Mutating an antibody Fv against a phage protein

The target was a phage protein, or possibly one domain of it: MSKRTDNFIYFCKYYFSDYLPSLGIEVLNHNETSHGTMEGVKTYYIANILYEGQELTITIDLEEFNNATSMHNMLEIVNKHTYNCMFMYDMDTHSTKDIDDFFKLMYF

The starting Fv, with its heavy (HC) and light (LC) chains each numbered sequentially, was: VH: QVQLQQPGAEVVKPGASVRLSCKASGYSVRFYALNWVKQRPGQGLEWIGNIVFGNGYTNHNEKFKSKATLTADTSSSTAYMQLSSLTSDDSAVYYCARPLPFSHVMAYWGQGTTLTVSS VL: DVQMTQSPASLSVSVGETVTITCRASENIWEGLAWYQQKQGKSPQLLVYAADELAAGVPSRFSGSGSGTQYSLKINSLQSEDFGSYYCQHDFSPPLTFGSGTKLEIK

Backbone model:
């Protein structure tokens, strides 16, 4: 694994081990995974969270970090994945009012 | 329109307990922690801890773990901090603060409650 | 636990001058650093988050910078309303800690 890929894995590990749980979001497990393709090794970070009694899966293609310009930018990338995961669940299970309030979370 | 309402002042006797309140309005509280911050007269800011409304999850500064008990009532949008075994060292302004989304950055602050522990 | 070392403790400066306040974290805080302004008798107010992002309504004469363990707040062309106390805070993961503060006074 490249030094840059190791840095992205370290950031994701810290995010799911420390950051997200500190916000009160329970993380059940998380790990990197890799597989070979015609274009080389692809690496993903996978986490399972518990949200309203349901196990939800967050999957991050580590190539999303290739154009990150700062550590804050990496945080924004992973937070967006967490938001989308929870938002898609809420779209399926909550009233229009609750969904509208949740949607505003990322804009206020 | 985000507002955090705190009583302006409390006066209590040494050895007693007090429960400070912070009522939130203008947003959906279930996704946010509420932070508590202490400031003694003429001194800096100390983070006490926080509590997430939705599930009651707490983070604490170890210094305050035996002193402060954090609770929250989502239905009334109100967070509480109980301070026990009060001494003069507990005389301070206590702020509540709400973070930015998916963050611990304290974007919105209450006006603070001035606690005076006086014999 | 992350400790924040803030300097200077105080500055005496004139309107129109440029000031820089610094914070050093005891470990990498991933640009999880905020700056707050507190005027006498008032609540703190957020100025900067994520090391360099200006909070809504904050004048452009304020700017933040830094990465890793070294961070700065710069105030260009200081105005009379800018006097007060300034605090940095790391905010990536609890426990959250504040710097000791910088009191900015009129010369």
């Amino acid at each position: 694994m490249s030094k840059r890929t190791d840095n992205f894995i370290y950031f994701c590990k810290y995010y799911f081990s420390d950051y997200l749980p500190s916000l009160g979001i329970e993380v059940l497990n998380h790990n990197e995974t890799s597989h070979g393709t015609m274009e080389g090794v692809k690496t993903y970070y996978i986490a399972n969270i518990l949200y309203e009694g349901q196990e939800l899966t967050i999957t991050i293609d580590l190539e999303e970090f290739n154009n990150a310009t700062s550590m804050h930018n990496m945080l924004e990338i992973v937070n967006k994945h967490t938001y989308n995961c929870m938002f898609m669940y809420d779209m399926d299970t909550h009233s229009t009012k609750d969904i509208d309030d949740f949607f505003k979370l990322m804009y206020f | 329109q985000v507002q955090l309402q705190q009583p302006g002042a409390e006066v209590v006797k040494p050895g007693a307990s007090v429960r400070l309140s912070c009522k939130a309005s203008g947003y959906s509280v279930r996704f946010y922690a509420l932070n508590w911050v202490k400031q003694r007269p003429g001194q800096g800011l100390e983070w006490i801890g926080n509590i997430v409304f939705g599930n009651g999850y707490t983070n604490h500064n170890e210094k305050f773990k035996s002193k402060a008990t954090l609770t929250a009532d989502t239905s009334s949008s109100t967070a509480y901090m109980q301070l026990s075994s009060l001494t003069s060292d507990d005389s301070a302004v206590y702020y509540c603060a709400r973070p930015l989304p998916f963050s611990h950055v304290m974007a919105y602050w209450g006006q603070g409650t001035t606690l005076t522990v006086s014999s | 636990d992350v400790q924040m070392t803030q300097s200077p403790a105080s500055l005496s400066v004139s309107v129109g001058e440029t000031v820089t306040i610094t914070c050093r974290a005891s470990e990498n805080i991933w640009e999880g650093l905020a700056w707050y302004q507190q005027k006498q008798g008032k609540s703190p107010q957020l100025l900067v988050y994520a090391a360099d992002e200006l909070a809504a309504g904050v004048p452009s004469r304020f700017s933040g910078s830094g990465s890793g363990t070294q961070y700065s707040l710069k105030i260009n062309s200081l105005q009379s309303e800018d006097f007060g106390s300034y605090y940095c805070q790391h905010d990536f993961s609890p426990p959250l800690t504040f710097g000791s503060g910088t009191k900015l006074e009129i010369k």

All structures and effects on binding described here were computed, and none was checked by experiment.

The first candidate was HC N59→D + HC F102→P. In CDR-H2, N59 had hydrogen-bonded to the backbone of target S22. In CDR-H3, F102 had lain against target L23, I25, N79, T82, Y83, M86 and M106, while its backbone hydrogen-bonded to Y19 and N79. Computed binding went down sharply, and no reliable complex emerged. Proline lacks a backbone NH and aspartate is a poor partner for a carbonyl, so either could have been responsible.

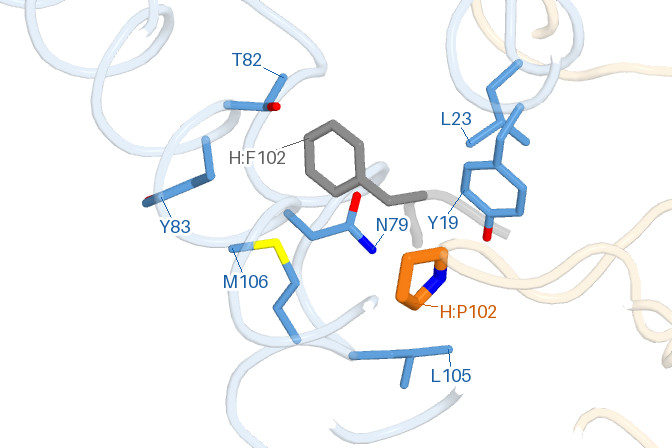
HC F102→P is shown among target residues including Y19, L23, N79 and Y83, with the old side chain gray, the new one orange and the target blue. Throughout, dashed lines are the polar contacts of just the one model drawn; a bond that most other predictions lack is treated as absent in the text.

The starting design, still the baseline, next received HC S28→F + LC E53→Q. S28, in CDR-H1, had grazed target D101, and E53, in CDR-L2, had grazed target H72. This candidate came out behind in the prediction. F28 reached target D98 and F102, while Q53 had no lasting contact. An aromatic ring may have suited that acidic patch poorly, or the lost charge near H72 may have mattered.

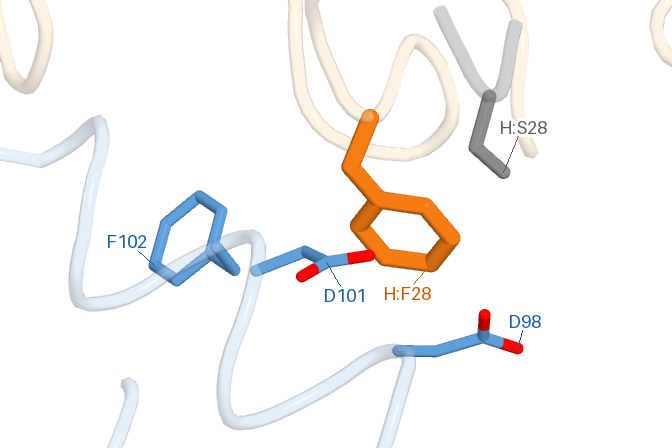
HC S28→F is shown with target D98, D101 and F102.

HC S103→D + LC F92→V changed both CDR3 loops. S103 had only brushed target Y19 and L23, whereas F92 had rested on target Y14 and Y19. The pair was much less likely to bind, by the model, and could not be placed with confidence. Plausibly, valine was too short to reach the tyrosines, or aspartate put a charge in hydrophobic surroundings.

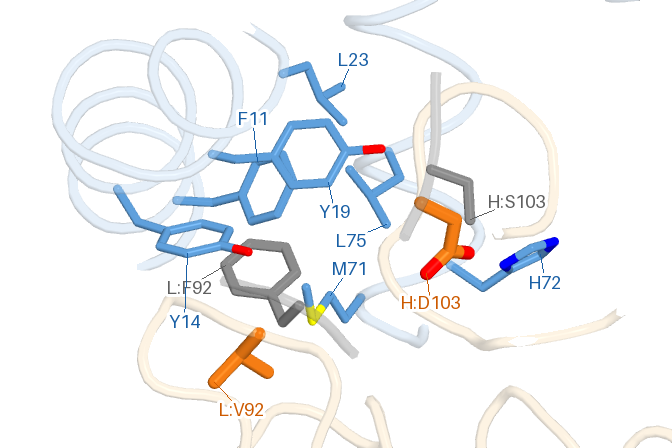
LC F92→V and HC S103→D are shown with target residues including Y14, Y19 and L23.

HC S103→A + LC P94→I altered the same serine beside target Y19 and L23, along with a CDR-L3 proline that sat against target S22. The prediction put this candidate far behind, with no dependable pose. Losing either the serine hydroxyl or the proline's rigidity might have unsettled a loop.

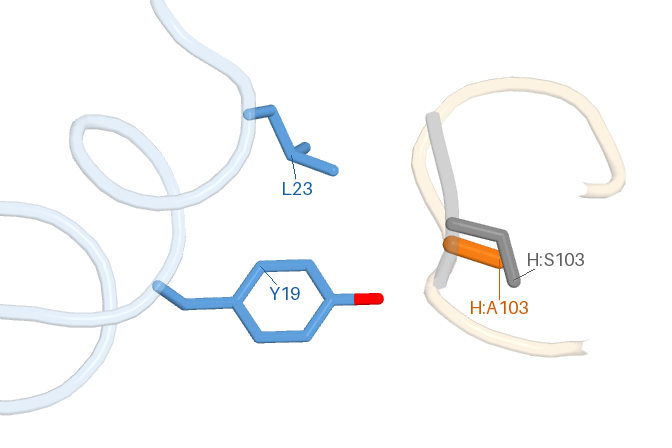
HC S103→A is shown beside target Y19 and L23.

HC S103→F, on its own, put a large ring in place of the serine's light touch on target Y19 and L23. Computed binding fell steeply, and the model found no convincing placement. Crowding was possible, but the alanine candidate had also fared badly, so the serine itself may have helped shape CDR-H3.

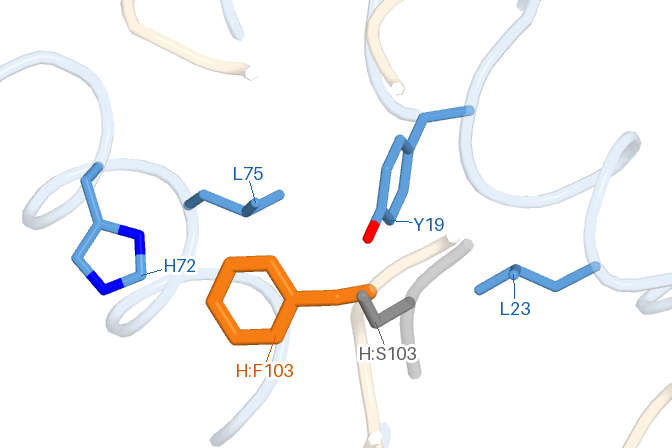
HC S103→F is overlaid on the earlier design's pose, with target Y19, L23, H72 and L75.

In HC S28→P + HC F102→G, the serine had skimmed target D101 and the phenylalanine had covered the patch around target L23, N79 and Y83. The candidate came out far behind in the prediction, and its position on the target was uncertain. Glycine would have left that patch bare and loosened the loop, although the proline could also have contributed.

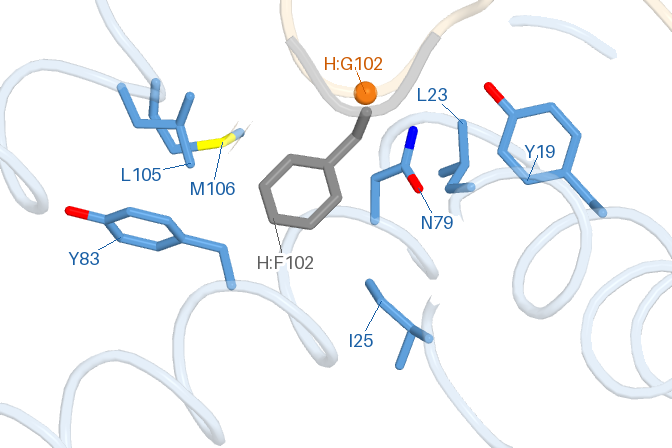
HC F102→G is overlaid on the earlier design's pose, near target residues including L23, N79 and Y83.

LC W30→F replaced a CDR-L1 tryptophan that had leaned on target Y10 and M71. Computed binding went up, and the candidate became the baseline. F30 kept the contact with M71, though not, in this model, the one with Y10. The smaller ring may have fitted more comfortably against the methionine, but the contacts alone did not explain the gain.

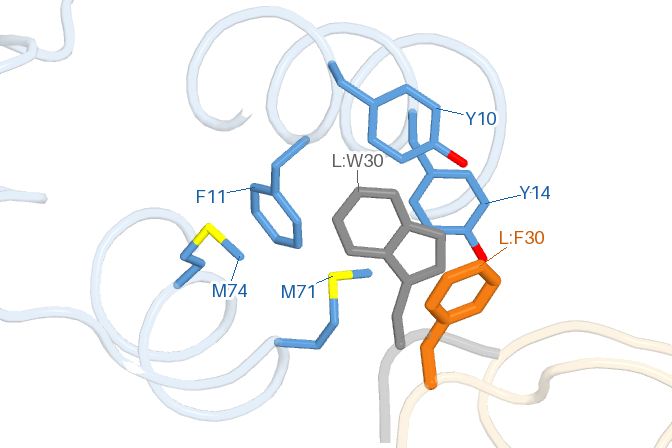
LC W30→F is shown with target residues including Y10, Y14 and M71.

HC P101→F + HC F102→L changed neighbors in CDR-H3. In the baseline, P101 had touched target L105 and M106, and F102 had spread across the patch that included target L23, Y83 and M86. The result was more likely to bind, by the model, and both mutations were carried forward. F101 now met Y83, M86 and L105. L102 packed against L23, N79 and T82 and retained the backbone hydrogen bonds to Y19 and N79. Sharing the hydrophobic surface between two side chains probably filled it better, though neither mutation could be credited separately.

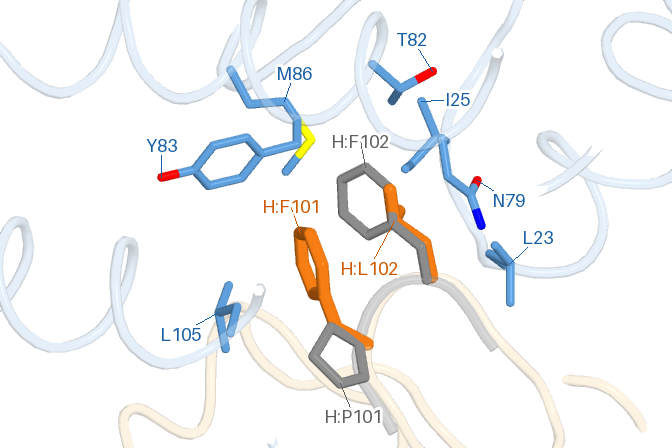
HC P101→F and HC F102→L are shown with target residues including L23, Y83, M86 and L105.

Next came HC F101→G + LC P94→I, replacing the ring on target Y83, M86 and L105 and the proline on target S22. Computed binding dropped a long way, leaving no trustworthy pose. Glycine offered neither phenylalanine's bulk nor the stiffness of the original HC P101, a likely cost, though the isoleucine remained a possible cause.

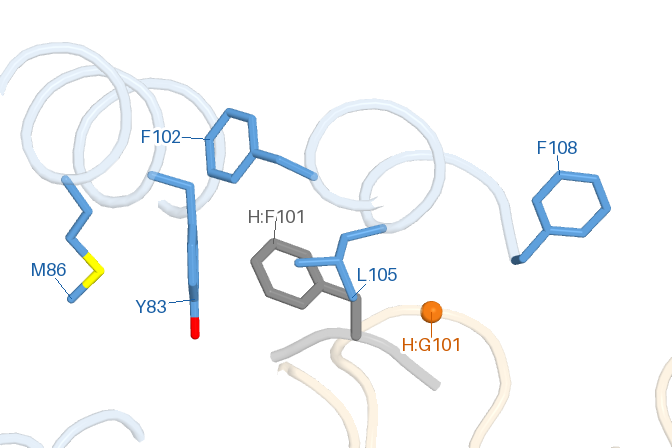
HC F101→G is shown with target Y83, M86, F102, L105 and F108.

HC Y57→H + HC H104→Y exchanged ring types. Y57, in CDR-H2, had hydrogen-bonded to the backbone of target P21 and lain on G24. H104, in CDR-H3, had hydrogen-bonded to target S22 and packed against S22 and L23. The model rated this candidate far less likely to bind. H57 kept only G24, while Y104 still bonded to S22 and lay against Y19 and L23. LC F92 lost target Y19 and gained a backbone hydrogen bond to Y14. The larger ring at HC 104 may have crowded the site.

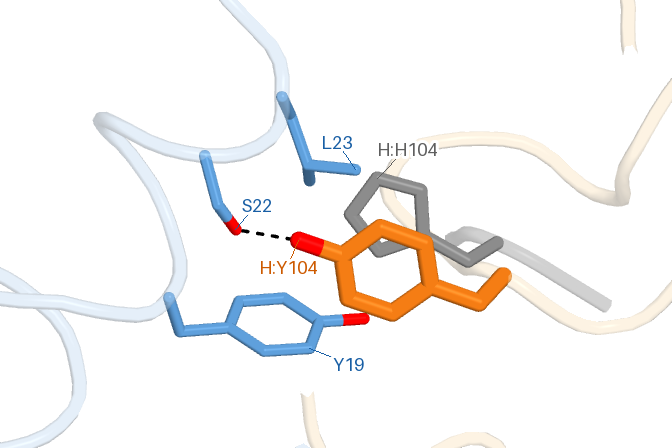
HC H104→Y is shown with target Y19, S22 and L23.

HC G54→R + LC G32→M added side chains in CDR-H2 and CDR-L1, where neither glycine had made a persistent contact. The pair came out ahead in the prediction and joined the baseline. R54 hydrogen-bonded to the backbone of target G24, and M32 settled against target Y14 and Y19. Meanwhile LC F92 traded Y19 for a backbone hydrogen bond to Y14, and HC R30 and Y57 lost their bonds to target Y51 and P21, respectively. Arginine can reach an exposed carbonyl and flexible methionine fits well against rings, so either or both could have helped.

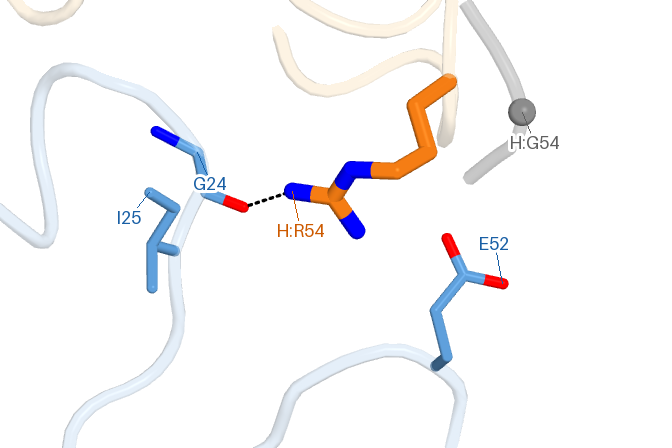
HC G54→R is shown with target G24, I25 and E52.

HC L100→Y + HC L102→D changed two CDR-H3 leucines. L100 had made no regular contact, while L102 had packed against target L23, N79 and T82. Computed binding went down heavily. Y100 stayed clear of the target. D102 lay against N79 and Y83 and kept the backbone bond to Y19, but lost both the bond to N79 and the packing on L23 and T82. Burying a carboxylate in this largely nonpolar site was the likeliest cost.

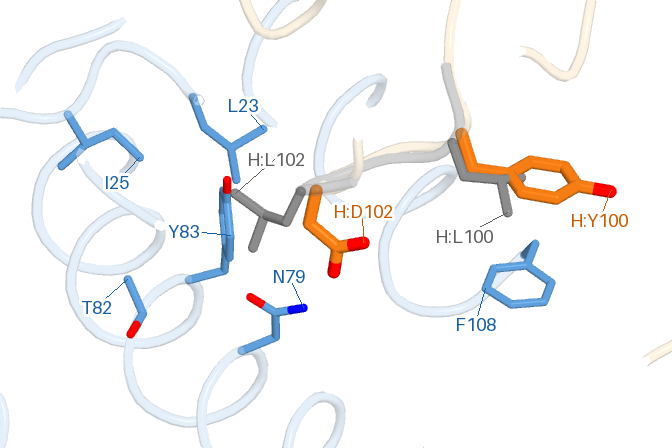
HC L102→D and HC L100→Y are shown with target residues including L23, N79, T82 and Y83.

HC R98→H + LC Y49→W paired an arginine at the base of CDR-H3, with no stable target contact, and a framework tyrosine that rested on target H72. This candidate was less likely to bind, by the model. W49 stayed on H72, and H98 just reached target L105. HC S28 lost its hydrogen bond to target D101, and HC F31 left target F102 and L105 while gaining Y51. These shifts suggested that CDR-H1 had been displaced, perhaps because the arginine had supported the neighboring loops.

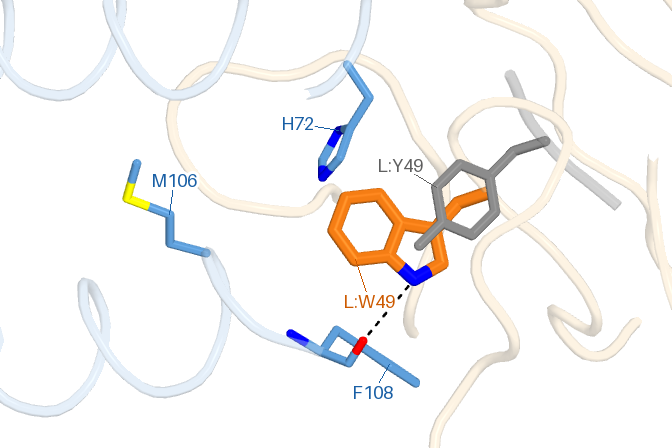
LC Y49→W is shown with target H72, M106 and F108.

HC Y57→H + HC L100→Y combined two mutations previously seen with other partners. Y57 now lay on target S22 and G24, and L100 had no consistent contact. The prediction came out about level, so the baseline stood. H57 kept G24 and hydrogen-bonded to the backbone of P21, while Y100 brushed target F108. Either ring apparently served at HC 57, which pointed to HC H104→Y as the main cause of the earlier loss.

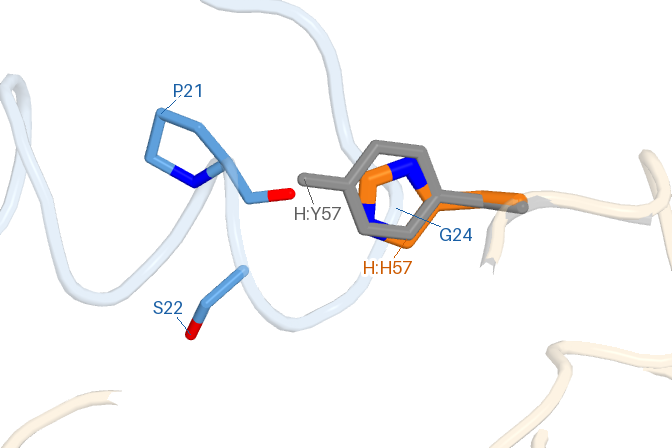
HC Y57→H is shown with target P21, S22 and G24.

LC P94→I was then tried alone, replacing the proline against target S22. Computed binding was essentially unchanged, and the mutation was not kept. I94 only grazed S22, and HC R30 gained a hydrogen bond to target H94. This tolerance suggested that HC S103→A and HC F101→G had driven the earlier losses, although those candidates had different baselines.

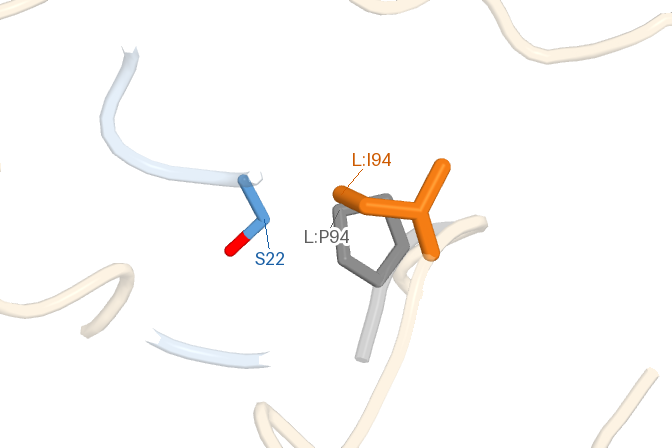
LC P94→I is shown beside target S22.

HC L100→Y, by itself, replaced the leucine that had no sustained contact with the target. The candidate was about as likely to bind as the baseline, by the model, and was not adopted. Y100 also made no lasting contact. Since it was neutral on the same baseline, HC L102→D most probably explained the large drop when the two were combined.

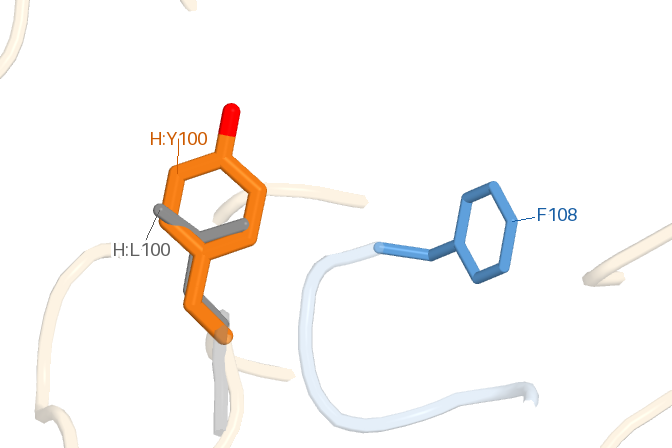
HC L100→Y is shown with target F108.

The best design overall carried HC G54→R + HC P101→F + HC F102→L + LC W30→F + LC G32→M. It came out far ahead of the start in the prediction, with a confidently modeled interface.

Its sequence was: VH: QVQLQQPGAEVVKPGASVRLSCKASGYSVRFYALNWVKQRPGQGLEWIGNIVFRNGYTNHNEKFKSKATLTADTSSSTAYMQLSSLTSDDSAVYYCARPLFLSHVMAYWGQGTTLTVSS VL: DVQMTQSPASLSVSVGETVTITCRASENIFEMLAWYQQKQGKSPQLLVYAADELAAGVPSRFSGSGSGTQYSLKINSLQSEDFGSYYCQHDFSPPLTFGSGTKLEIK

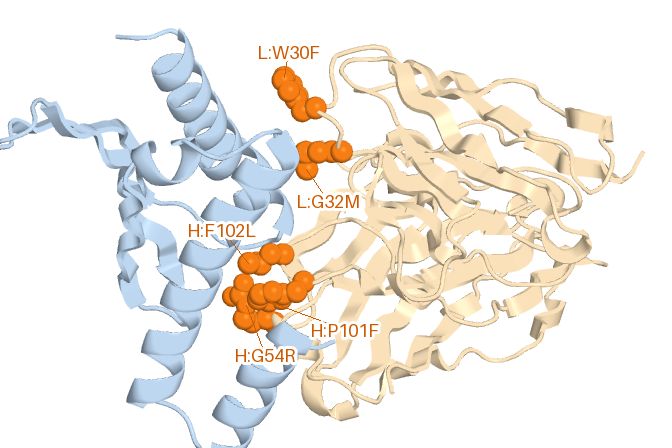
The whole final complex is shown with the target pale blue, the binder pale orange and the side chains that differ from the start as orange spheres.

The predictions favored hydrophobic coverage of the target's helices. That meant phenylalanine at HC 101 against Y83 and L105, together with leucine at HC 102 against L23, N79 and T82, its backbone bonded to Y19 and N79. HC F31 and Y32 extended that coverage around L105. On the light chain, phenylalanine was preferred to tryptophan at LC 30 beside target M71, while LC M32 and F92 covered the target's Y14 and Y19.

Polar groups completed the favored interface. HC R54, N55 and N59 bonded to the target backbone at G24 and S22, HC H104 bonded to target S22, and HC R30 formed a salt bridge with target D90. HC 57, HC 100 and LC 94 tolerated the substitutions tried, without predicted benefit.

The predictions argued most clearly against replacing HC S103, despite its slight contacts, and against aspartate at HC 102. With less certainty, since these mutations came in pairs, they also disfavored glycine at HC 101, glycine or proline at HC 102, and tyrosine at HC 104.